# Mutating a minibinder against Hcp

The target is Hcp, a secreted protein of the bacterial type VI secretion system.

Target sequence: MDATLTLVGPHGPVRGGSGRPDGRGGGGIAVLDVRHTLNLSWDTATGRASGRRQHAPVVVTKEVDRSSPVLAQAWAQNLAFTTWTLEVFGVDGLGRRAPAYTLELRRAVVVQITLSAGHDAALPWEMVSFAYDRIVWTWPDGQVTASDDWASTP

Starting binder sequence: SPPGQPSPERLEWYQKNSPKFRELVALLELADKGEATDEQLERIGELALKLARKYKGNPDDSAFFYMTFFPALHNVDEERKDRLDKLLNQ

A model of the two together, with the target as the first chain:
Amino acid sequence: MDATLTLVGPHGPVRGGSGRPDGRGGGGIAVLDVRHTLNLSWDTATGRASGRRQHAPVVVTKEVDRSSPVLAQAWAQNLAFTTWTLEVFGVDGLGRRAPAYTLELRRAVVVQITLSAGHDAALPWEMVSFAYDRIVWTWPDGQVTASDDWASTP
Amino acid sequence: SPPGQPSPERLEWYQKNSPKFRELVALLELADKGEATDEQLERIGELALKLARKYKGNPDDSAFFYMTFFPALHNVDEERKDRLDKLLNQ
């Protein structure tokens, strides 16, 4: 999977392990996997399934990199990110690397970090889960977009 | 159980063991009927955020409480929204 997560927090952009050694690659977070679920929630007043939209956290799998301590601190300090943008890259009609799918979250909050560091020679990796108040899905080819500002209206 | 929300068993546990959760449910019932005041919506936000942070050891529960906080944040007057937003960023 060729994907990059761009995060901006209260202290500015979060540098990841992606990009060039000279700093020209943008310094985003290289993403190995993304998992997201939309469900129906419980109606807490009646104890029944409510039929309301339930937005599960977005779960990003990434190798441990320079962003890992920053994400751990964001979890510990309950910090919200002002920018959260995931770009999945494909190849455009000219054979160039280009965004093929984009996911954007507003008010992203880290709710879980699961570190996996094995006995093998592979680099450690982690799963980071983000809660949010708004999501935008974009397919840039043809500019097909949808959004759910689920927290602002019933 | 689906990710990002408590199991039914966890919901029963909160109902039995968490006064904050019981208050939250009572206020959410008023909000669902359109009967919650802005003061009560702010209280929903405060309780949800406290529960989200207290139960960080249960990520699905914590996520659910954050997702309960956000509607409260977005449906109060600007002064209350500023207070809840400040709490979120502490």

All structures here are modeled, and the effects on binding are estimates that no experiment has tested.

## Mutant 1: L73E

Leu73, in binder helix 4, rests against the target's Arg107. Does L73E impair predicted binding?

Result: Yes, severely. The model finds no reliable binding pose. Glutamate might seem a natural partner for arginine, but a nonpolar contact probably suits this spot better.

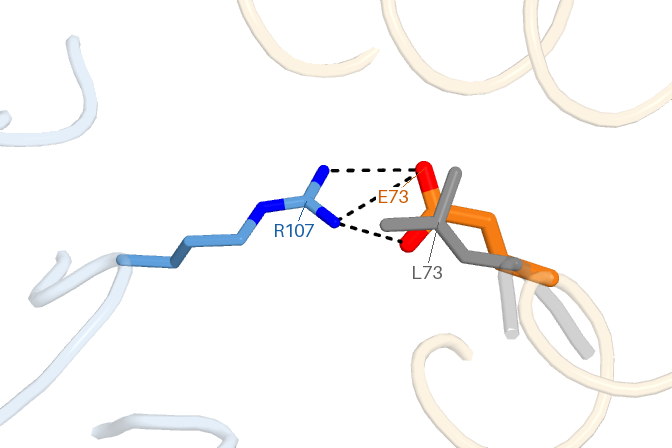
L73E beside target Arg107, with the old side chain in gray, the new one in orange and target residues in blue. These views use one predicted model apiece and draw its polar contacts as dashes; the text goes by what most predictions agree on, which may be fewer bonds.

## Mutant 2: K56R and P71W

The binder's loop residue Lys56 hydrogen-bonds to target Asn78 and the backbone of Trp75 and Ala76. Pro71, in helix 4, touches target Trp150 and Ala151. True or false: relative to the running best, K56R with P71W would favor binding.

Result: False; the pair is predicted to disfavor it strongly. No clear pose emerges. Either larger side chain could crowd its site, but their effects cannot be separated.

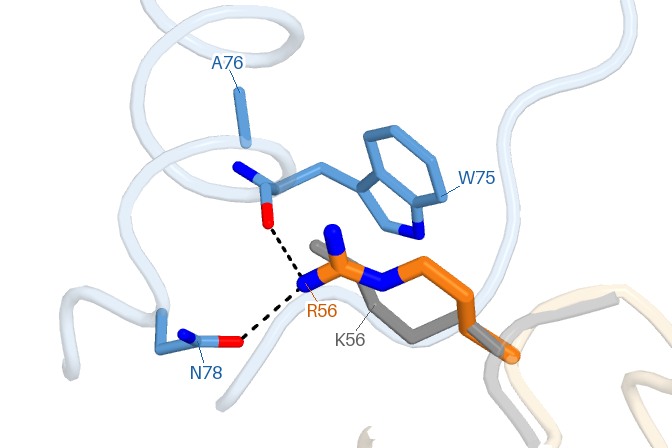
K56R with target Trp75, Ala76 and Asn78.

## Mutant 3: P8L

Pro8, in binder helix 1, has no steady contact with Hcp. Is the P8L mutant predicted to be a stronger binder than the running best?

Result: No, far weaker. The binder cannot be placed with confidence. Contacts do not explain this, though proline's rigid ring may help orient the neighboring N-terminal loop.

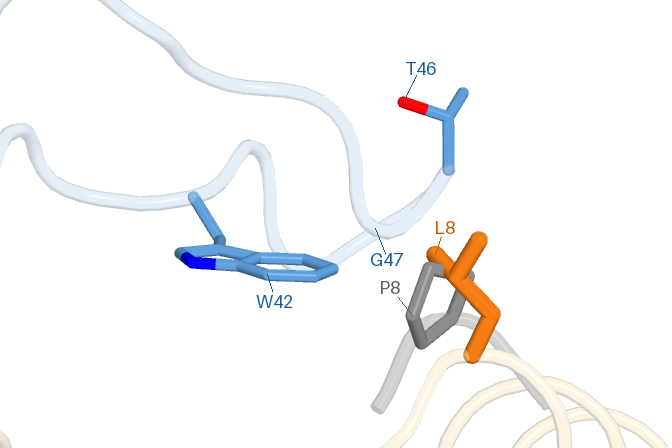
P8L with target Trp42, Thr46 and Gly47.

## Mutant 4: P8I

The same proline now becomes the beta-branched isoleucine. Would P8I likely compromise the binder's hold on the target?

Result: Yes, the predicted hold is much poorer, again without a dependable pose. Two hydrophobic replacements fare alike, suggesting that backbone shape is what counts here.

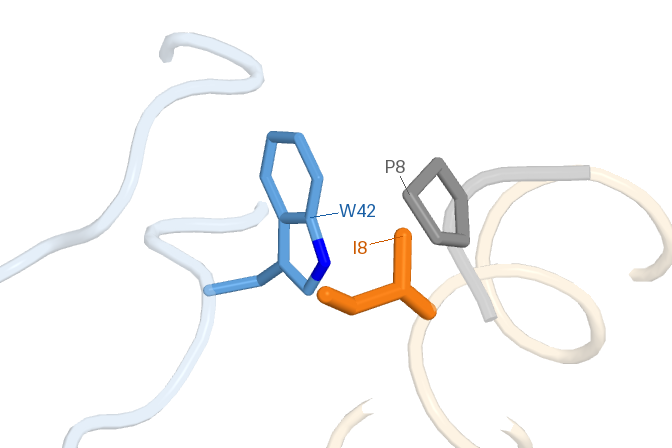
P8I, laid onto the earlier design's pose, with target Trp42.

## Mutant 5: A63M

Ala63, in binder helix 4, touches target Pro57. Does A63M impair predicted binding?

Result: Yes, it does. Methionine keeps Pro57 and reaches target Val111 and Gln112, but the binder's Pro3 and Gln5 lose their hydrogen bonds to target Gln54 and Trp42. The added bulk may shift the binder at the expense of its N-terminal loop.

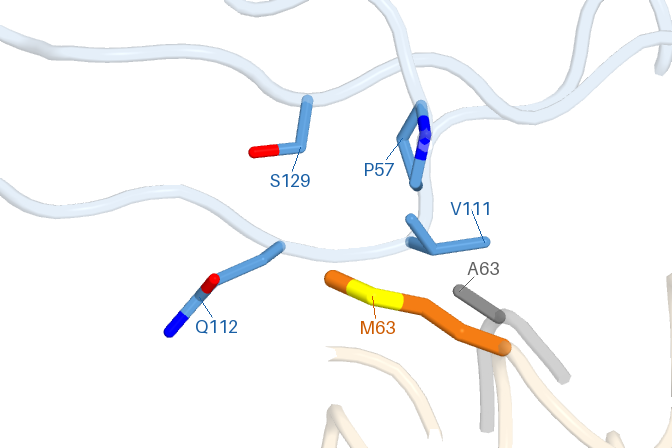
A63M with target Pro57, Val111, Gln112 and Ser129.

## Mutant 6: P71E

The binder's Pro71, lying against target Trp150 and Ala151, now changes alone. True or false: relative to the running best, P71E would favor binding.

Result: True; predicted binding improves. Glu71 gives up Ala151, stays against Trp150 and forms a salt bridge with target Arg52. That charge pairing is a likely source of the gain. This mutant becomes the running best.

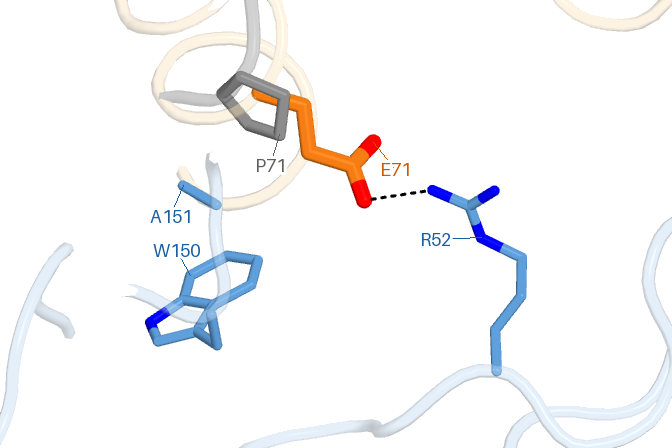
P71E with target Arg52, Trp150 and Ala151.

## Mutant 7: D32E and M67N

In the running best, Asp32 of helix 2 forms a salt bridge with target Arg48, and Met67 of helix 4 touches target Gln54 and Trp150. Is the mutant with D32E and M67N a stronger binder?

Result: No, it is predicted to be far weaker and has no well-defined pose. Placing a short polar amide beside Trp150 is a plausible cause, although the longer acid at position 32 could also contribute.

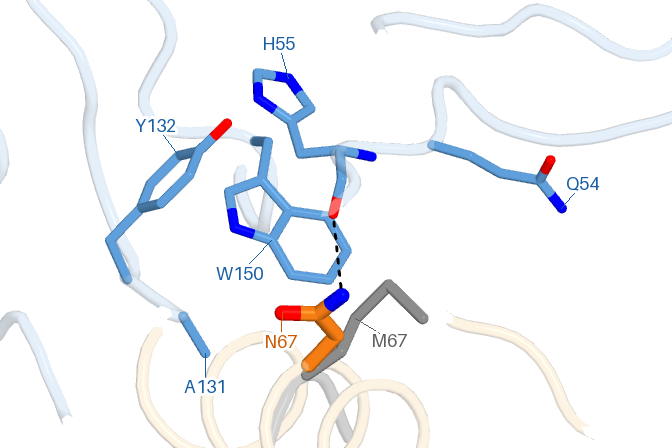
M67N with target Gln54, His55, Ala131, Tyr132 and Trp150.

## Mutant 8: L88F

Leu88, in binder helix 5, sits against target Ala80 and Arg107. Would L88F likely compromise the binder's hold?

Result: Unlikely; the hold is predicted to tighten. Phe88 touches only Ala80 in this model, while binder Asn75 gains a hydrogen bond to the backbone of target Thr153. The ring may fill the space by Ala80 better. L88F joins P71E in the running best.

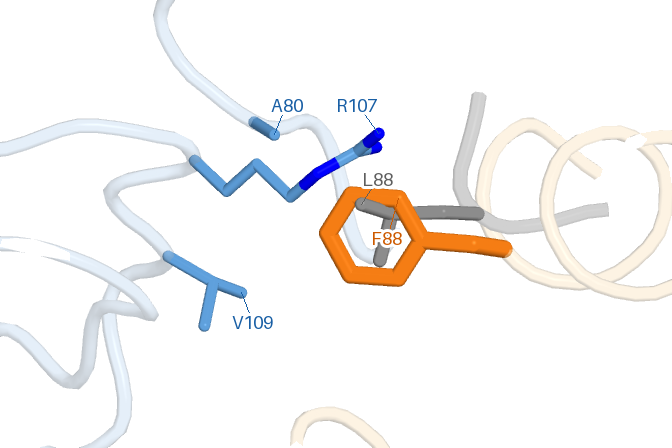
L88F with target Ala80, Arg107 and Val109.

## Mutant 9: F70L and L73M

In binder helix 4, Phe70 nestles among target Arg107, Tyr132, Asp133 and Trp150, and Leu73 also meets Arg107. Do F70L and L73M impair predicted binding?

Result: Yes, greatly. Met73 keeps Arg107, but Leu70 no longer reaches Trp150, and binder Tyr66 loses target Val111. New contacts from helix 2 do not compensate. The site may need an aromatic ring, though neither mutation is tested alone.

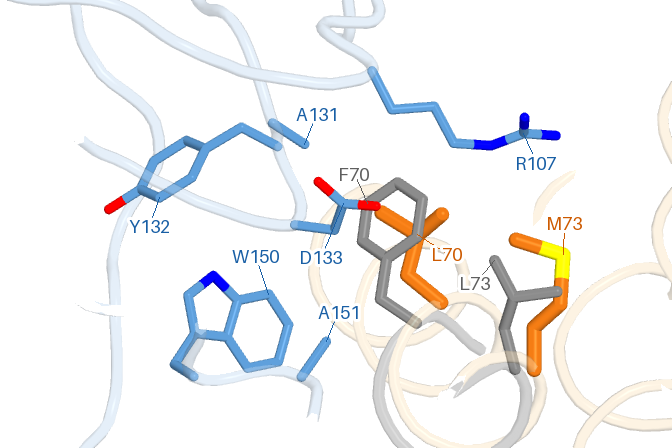
F70L and L73M with target Arg107, Ala131, Tyr132, Asp133, Trp150 and Ala151.

## Mutant 10: M67V

The binder's Met67 currently touches target His55, Ala131, Tyr132 and Trp150. True or false: relative to the running best, M67V would favor binding.

Result: False; modeled binding weakens. Val67 retains only Trp150. Valine is probably too short for a hollow that the long, flexible methionine can fill.

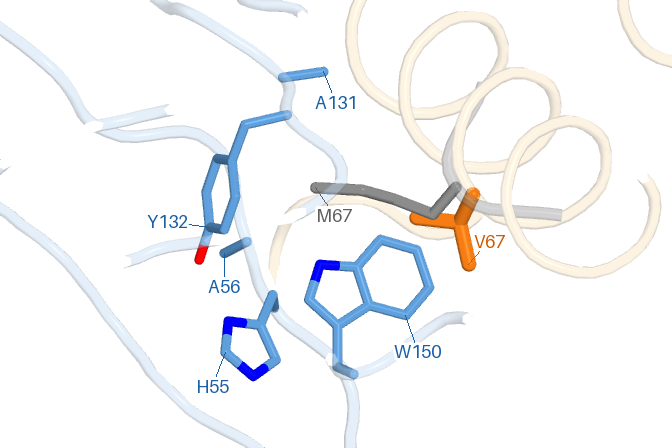
M67V with target His55, Ala56, Ala131, Tyr132 and Trp150.

## Mutant 11: L11A and E71N

In the running best's model, Leu11 of helix 1 has no steady target contact, and Glu71 touches target Trp150 without a steady salt bridge. Is the mutant with L11A and E71N a stronger binder?

Result: No, it is predicted to be weaker. Ala11 meets target Thr44 and Asn71 keeps Trp150, but binder Leu73 and His74 lose their packing against target Arg107 and Asp133. Removing a negative charge near target Arg52 may matter, as may trimming the leucine.

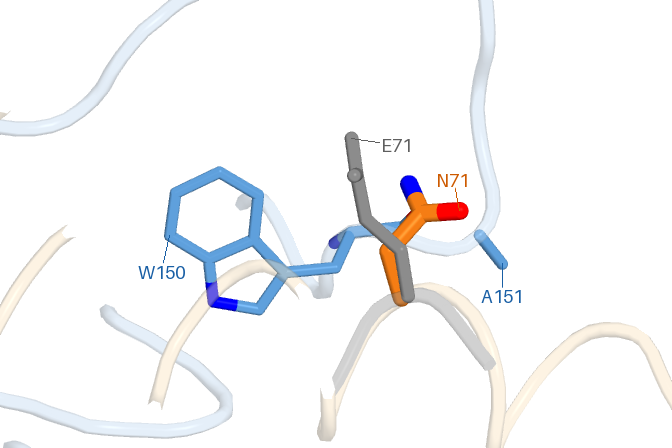
E71N with target Trp150 and Ala151.

## Mutant 12: D32S and Y66I

The binder's Asp32 now pairs with target Arg52, while Tyr66 in helix 4 covers target Val109 and Val111. Would D32S with Y66I likely compromise the hold?

Result: Unlikely; the predicted hold stays about the same. Ser32 has no lasting contact, Ile66 meets target Ala131, and binder Phe70 trades Trp150 for Val109. The salt bridge seems dispensable in this combination, and the hydrophobic contacts appear able to rearrange. Neither mutation is kept.

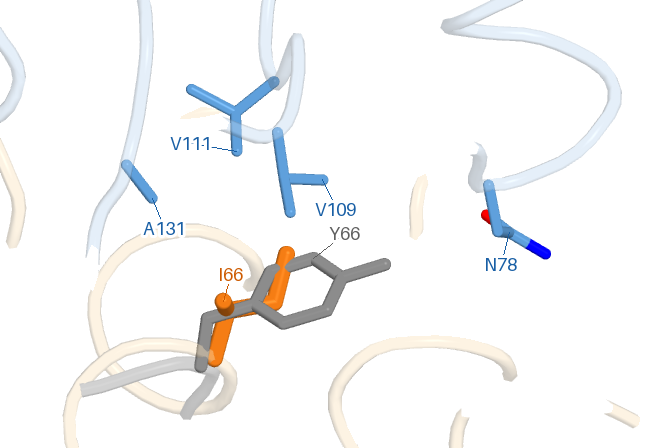
Y66I with target Asn78, Val109, Val111 and Ala131.

## Mutant 13: H74N

His74, in binder helix 4, hydrogen-bonds to target Asp133 and touches Ala151. Does H74N impair predicted binding?

Result: No; it is left essentially intact. Asn74 still bonds to Asp133 and lies against target Ala151 and Ser152, so either hydrogen-bond donor seems to serve. The running best keeps histidine.

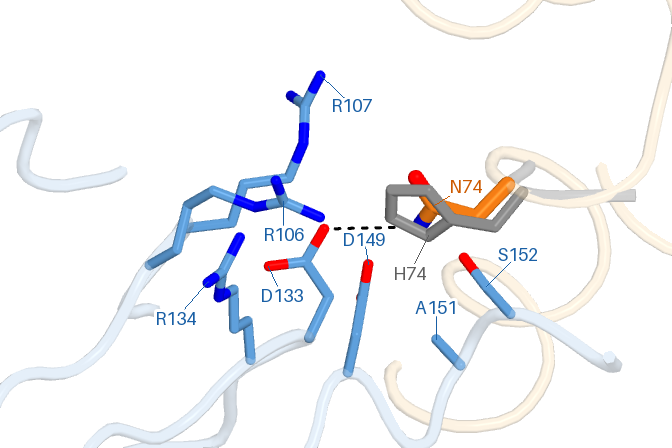
H74N with nearby target residues, including Asp133, Ala151 and Ser152.

## Mutant 14: R53N

Arg53, in binder helix 3, leans on target Asn78. True or false: relative to the running best, R53N would favor binding.

Result: False; predicted binding falls sharply. Asn53 gains a hydrogen bond to Asn78, yet binder Phe70 and Glu71 both lose target Trp150. The shorter side chain may reseat the binder, costing more than the new bond returns.

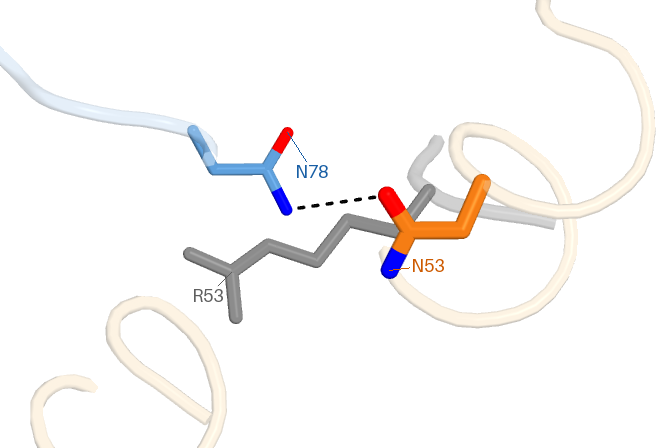
R53N with target Asn78.

## Mutant 15: F21N

Phe21, in binder helix 2, makes no consistent contact with Hcp. Is the F21N mutant a stronger binder than the running best?

Result: No, it is computed to be much weaker. Asn21 has no steady contact either, and binder Pro3 and Gln5 lose contacts with target Gln54 and Ala56. The phenylalanine may support the binder's own fold and so position that loop.

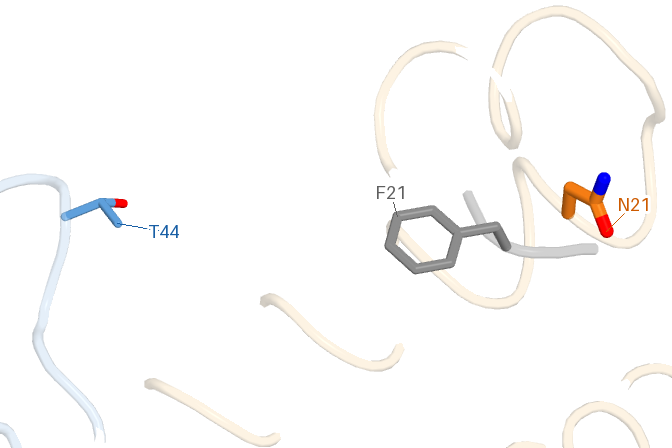
F21N with target Thr44.

## Mutant 16: Y66A

The binder's Tyr66 lies across target Val109 and Val111, both in a strand. Would Y66A likely compromise the hold?

Result: Yes, a large loss is predicted, with no trustworthy pose. Since isoleucine is tolerated alongside D32S, this position probably needs hydrophobic bulk more than tyrosine itself.

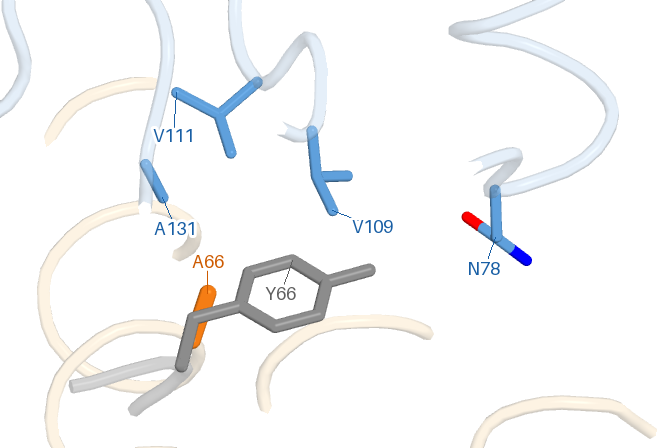
Y66A with target Asn78, Val109, Val111 and Ala131.

## Mutant 17: A63S and F88L

The binder's Ala63 touches target Pro57 and Val111, and its Phe88 touches target Ala80. Do A63S and F88L impair predicted binding?

Result: Yes, by a wide margin. Ser63 keeps only Pro57, and Leu88 merely grazes target Asn78, Ala80 and Arg107. Undoing L88F probably explains part of the loss, and serine's hydroxyl may be a poor match for its nonpolar surroundings.

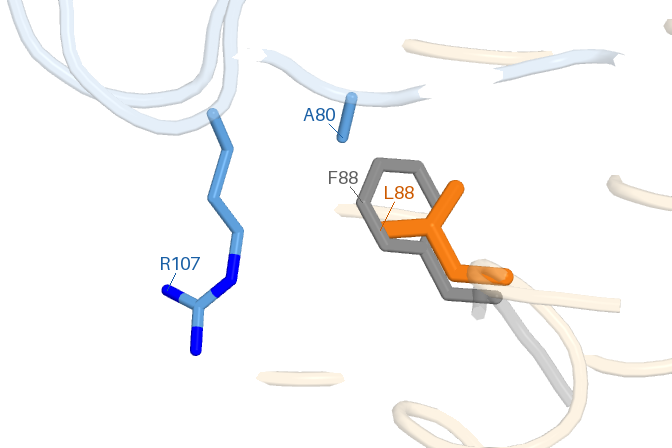
F88L with target Ala80 and Arg107.

## Mutant 18: G4V and R53H

Gly4, in the binder's N-terminal loop, makes a backbone hydrogen bond to target Gln54, and Arg53 rests on target Asn78. True or false: relative to the running best, G4V with R53H would favor binding.

Result: True; predicted binding strengthens. Val4 keeps the hydrogen bond and takes over target Ala56 from binder Pro3, although Pro3 and Gln5 let go of Gln54. His53 stays against Asn78, and binder Met67 gains target Pro57. Valine may steady the loop while histidine preserves packing that asparagine does not, but neither can be credited alone. Both are carried forward.

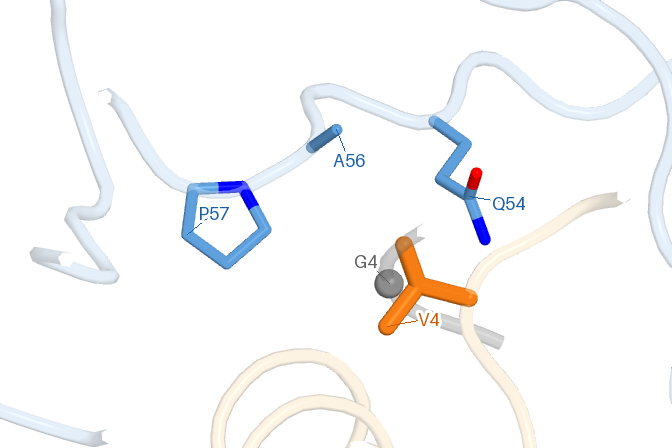
G4V with target Gln54, Ala56 and Pro57.

## The design with G4V, R53H, P71E and L88F

Mutant 18 is the best overall. It has a confidently modeled interface and is predicted to bind far better than the starting design.

Final sequence: SPPVQPSPERLEWYQKNSPKFRELVALLELADKGEATDEQLERIGELALKLAHKYKGNPDDSAFFYMTFFEALHNVDEERKDRLDKLFNQ

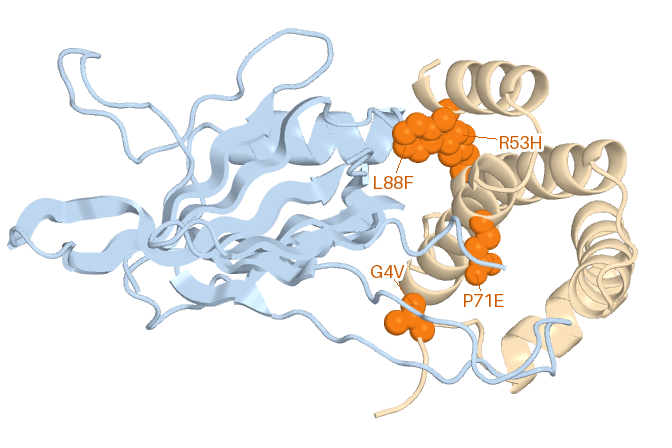
The final complex, with Hcp in pale blue, the binder in pale orange and the side chains that differ from the start as orange spheres.

## What Hcp wants from a binder

The predictions favor an interface built on binder helix 4. It does best with a small nonpolar residue at position 63, hydrophobic bulk at 66 near target Val109 and Val111, and a long methionine at 67 against target Trp150. Leucine suits position 73 beside target Arg107, and an aromatic ring probably suits 70. Among its polar positions, the models favor glutamate at 71 near target Arg52 and a hydrogen-bond donor at 74 for target Asp133.

Around that helix, they favor phenylalanine at 88 against target Ala80, and Val4 together with His53, which meet target Ala56 and Asn78. The binder also retains the hydrogen bonds of Lys56 and a salt bridge from Asp85 to target Arg107, though neither residue is changed alone.

The predictions argue against enlarging position 63, cutting 66 down to alanine, shortening 67, or placing glutamate at 73 or asparagine at 53. They also favor keeping the binder's Pro8 and Phe21, which appear to matter even without steady contact with Hcp.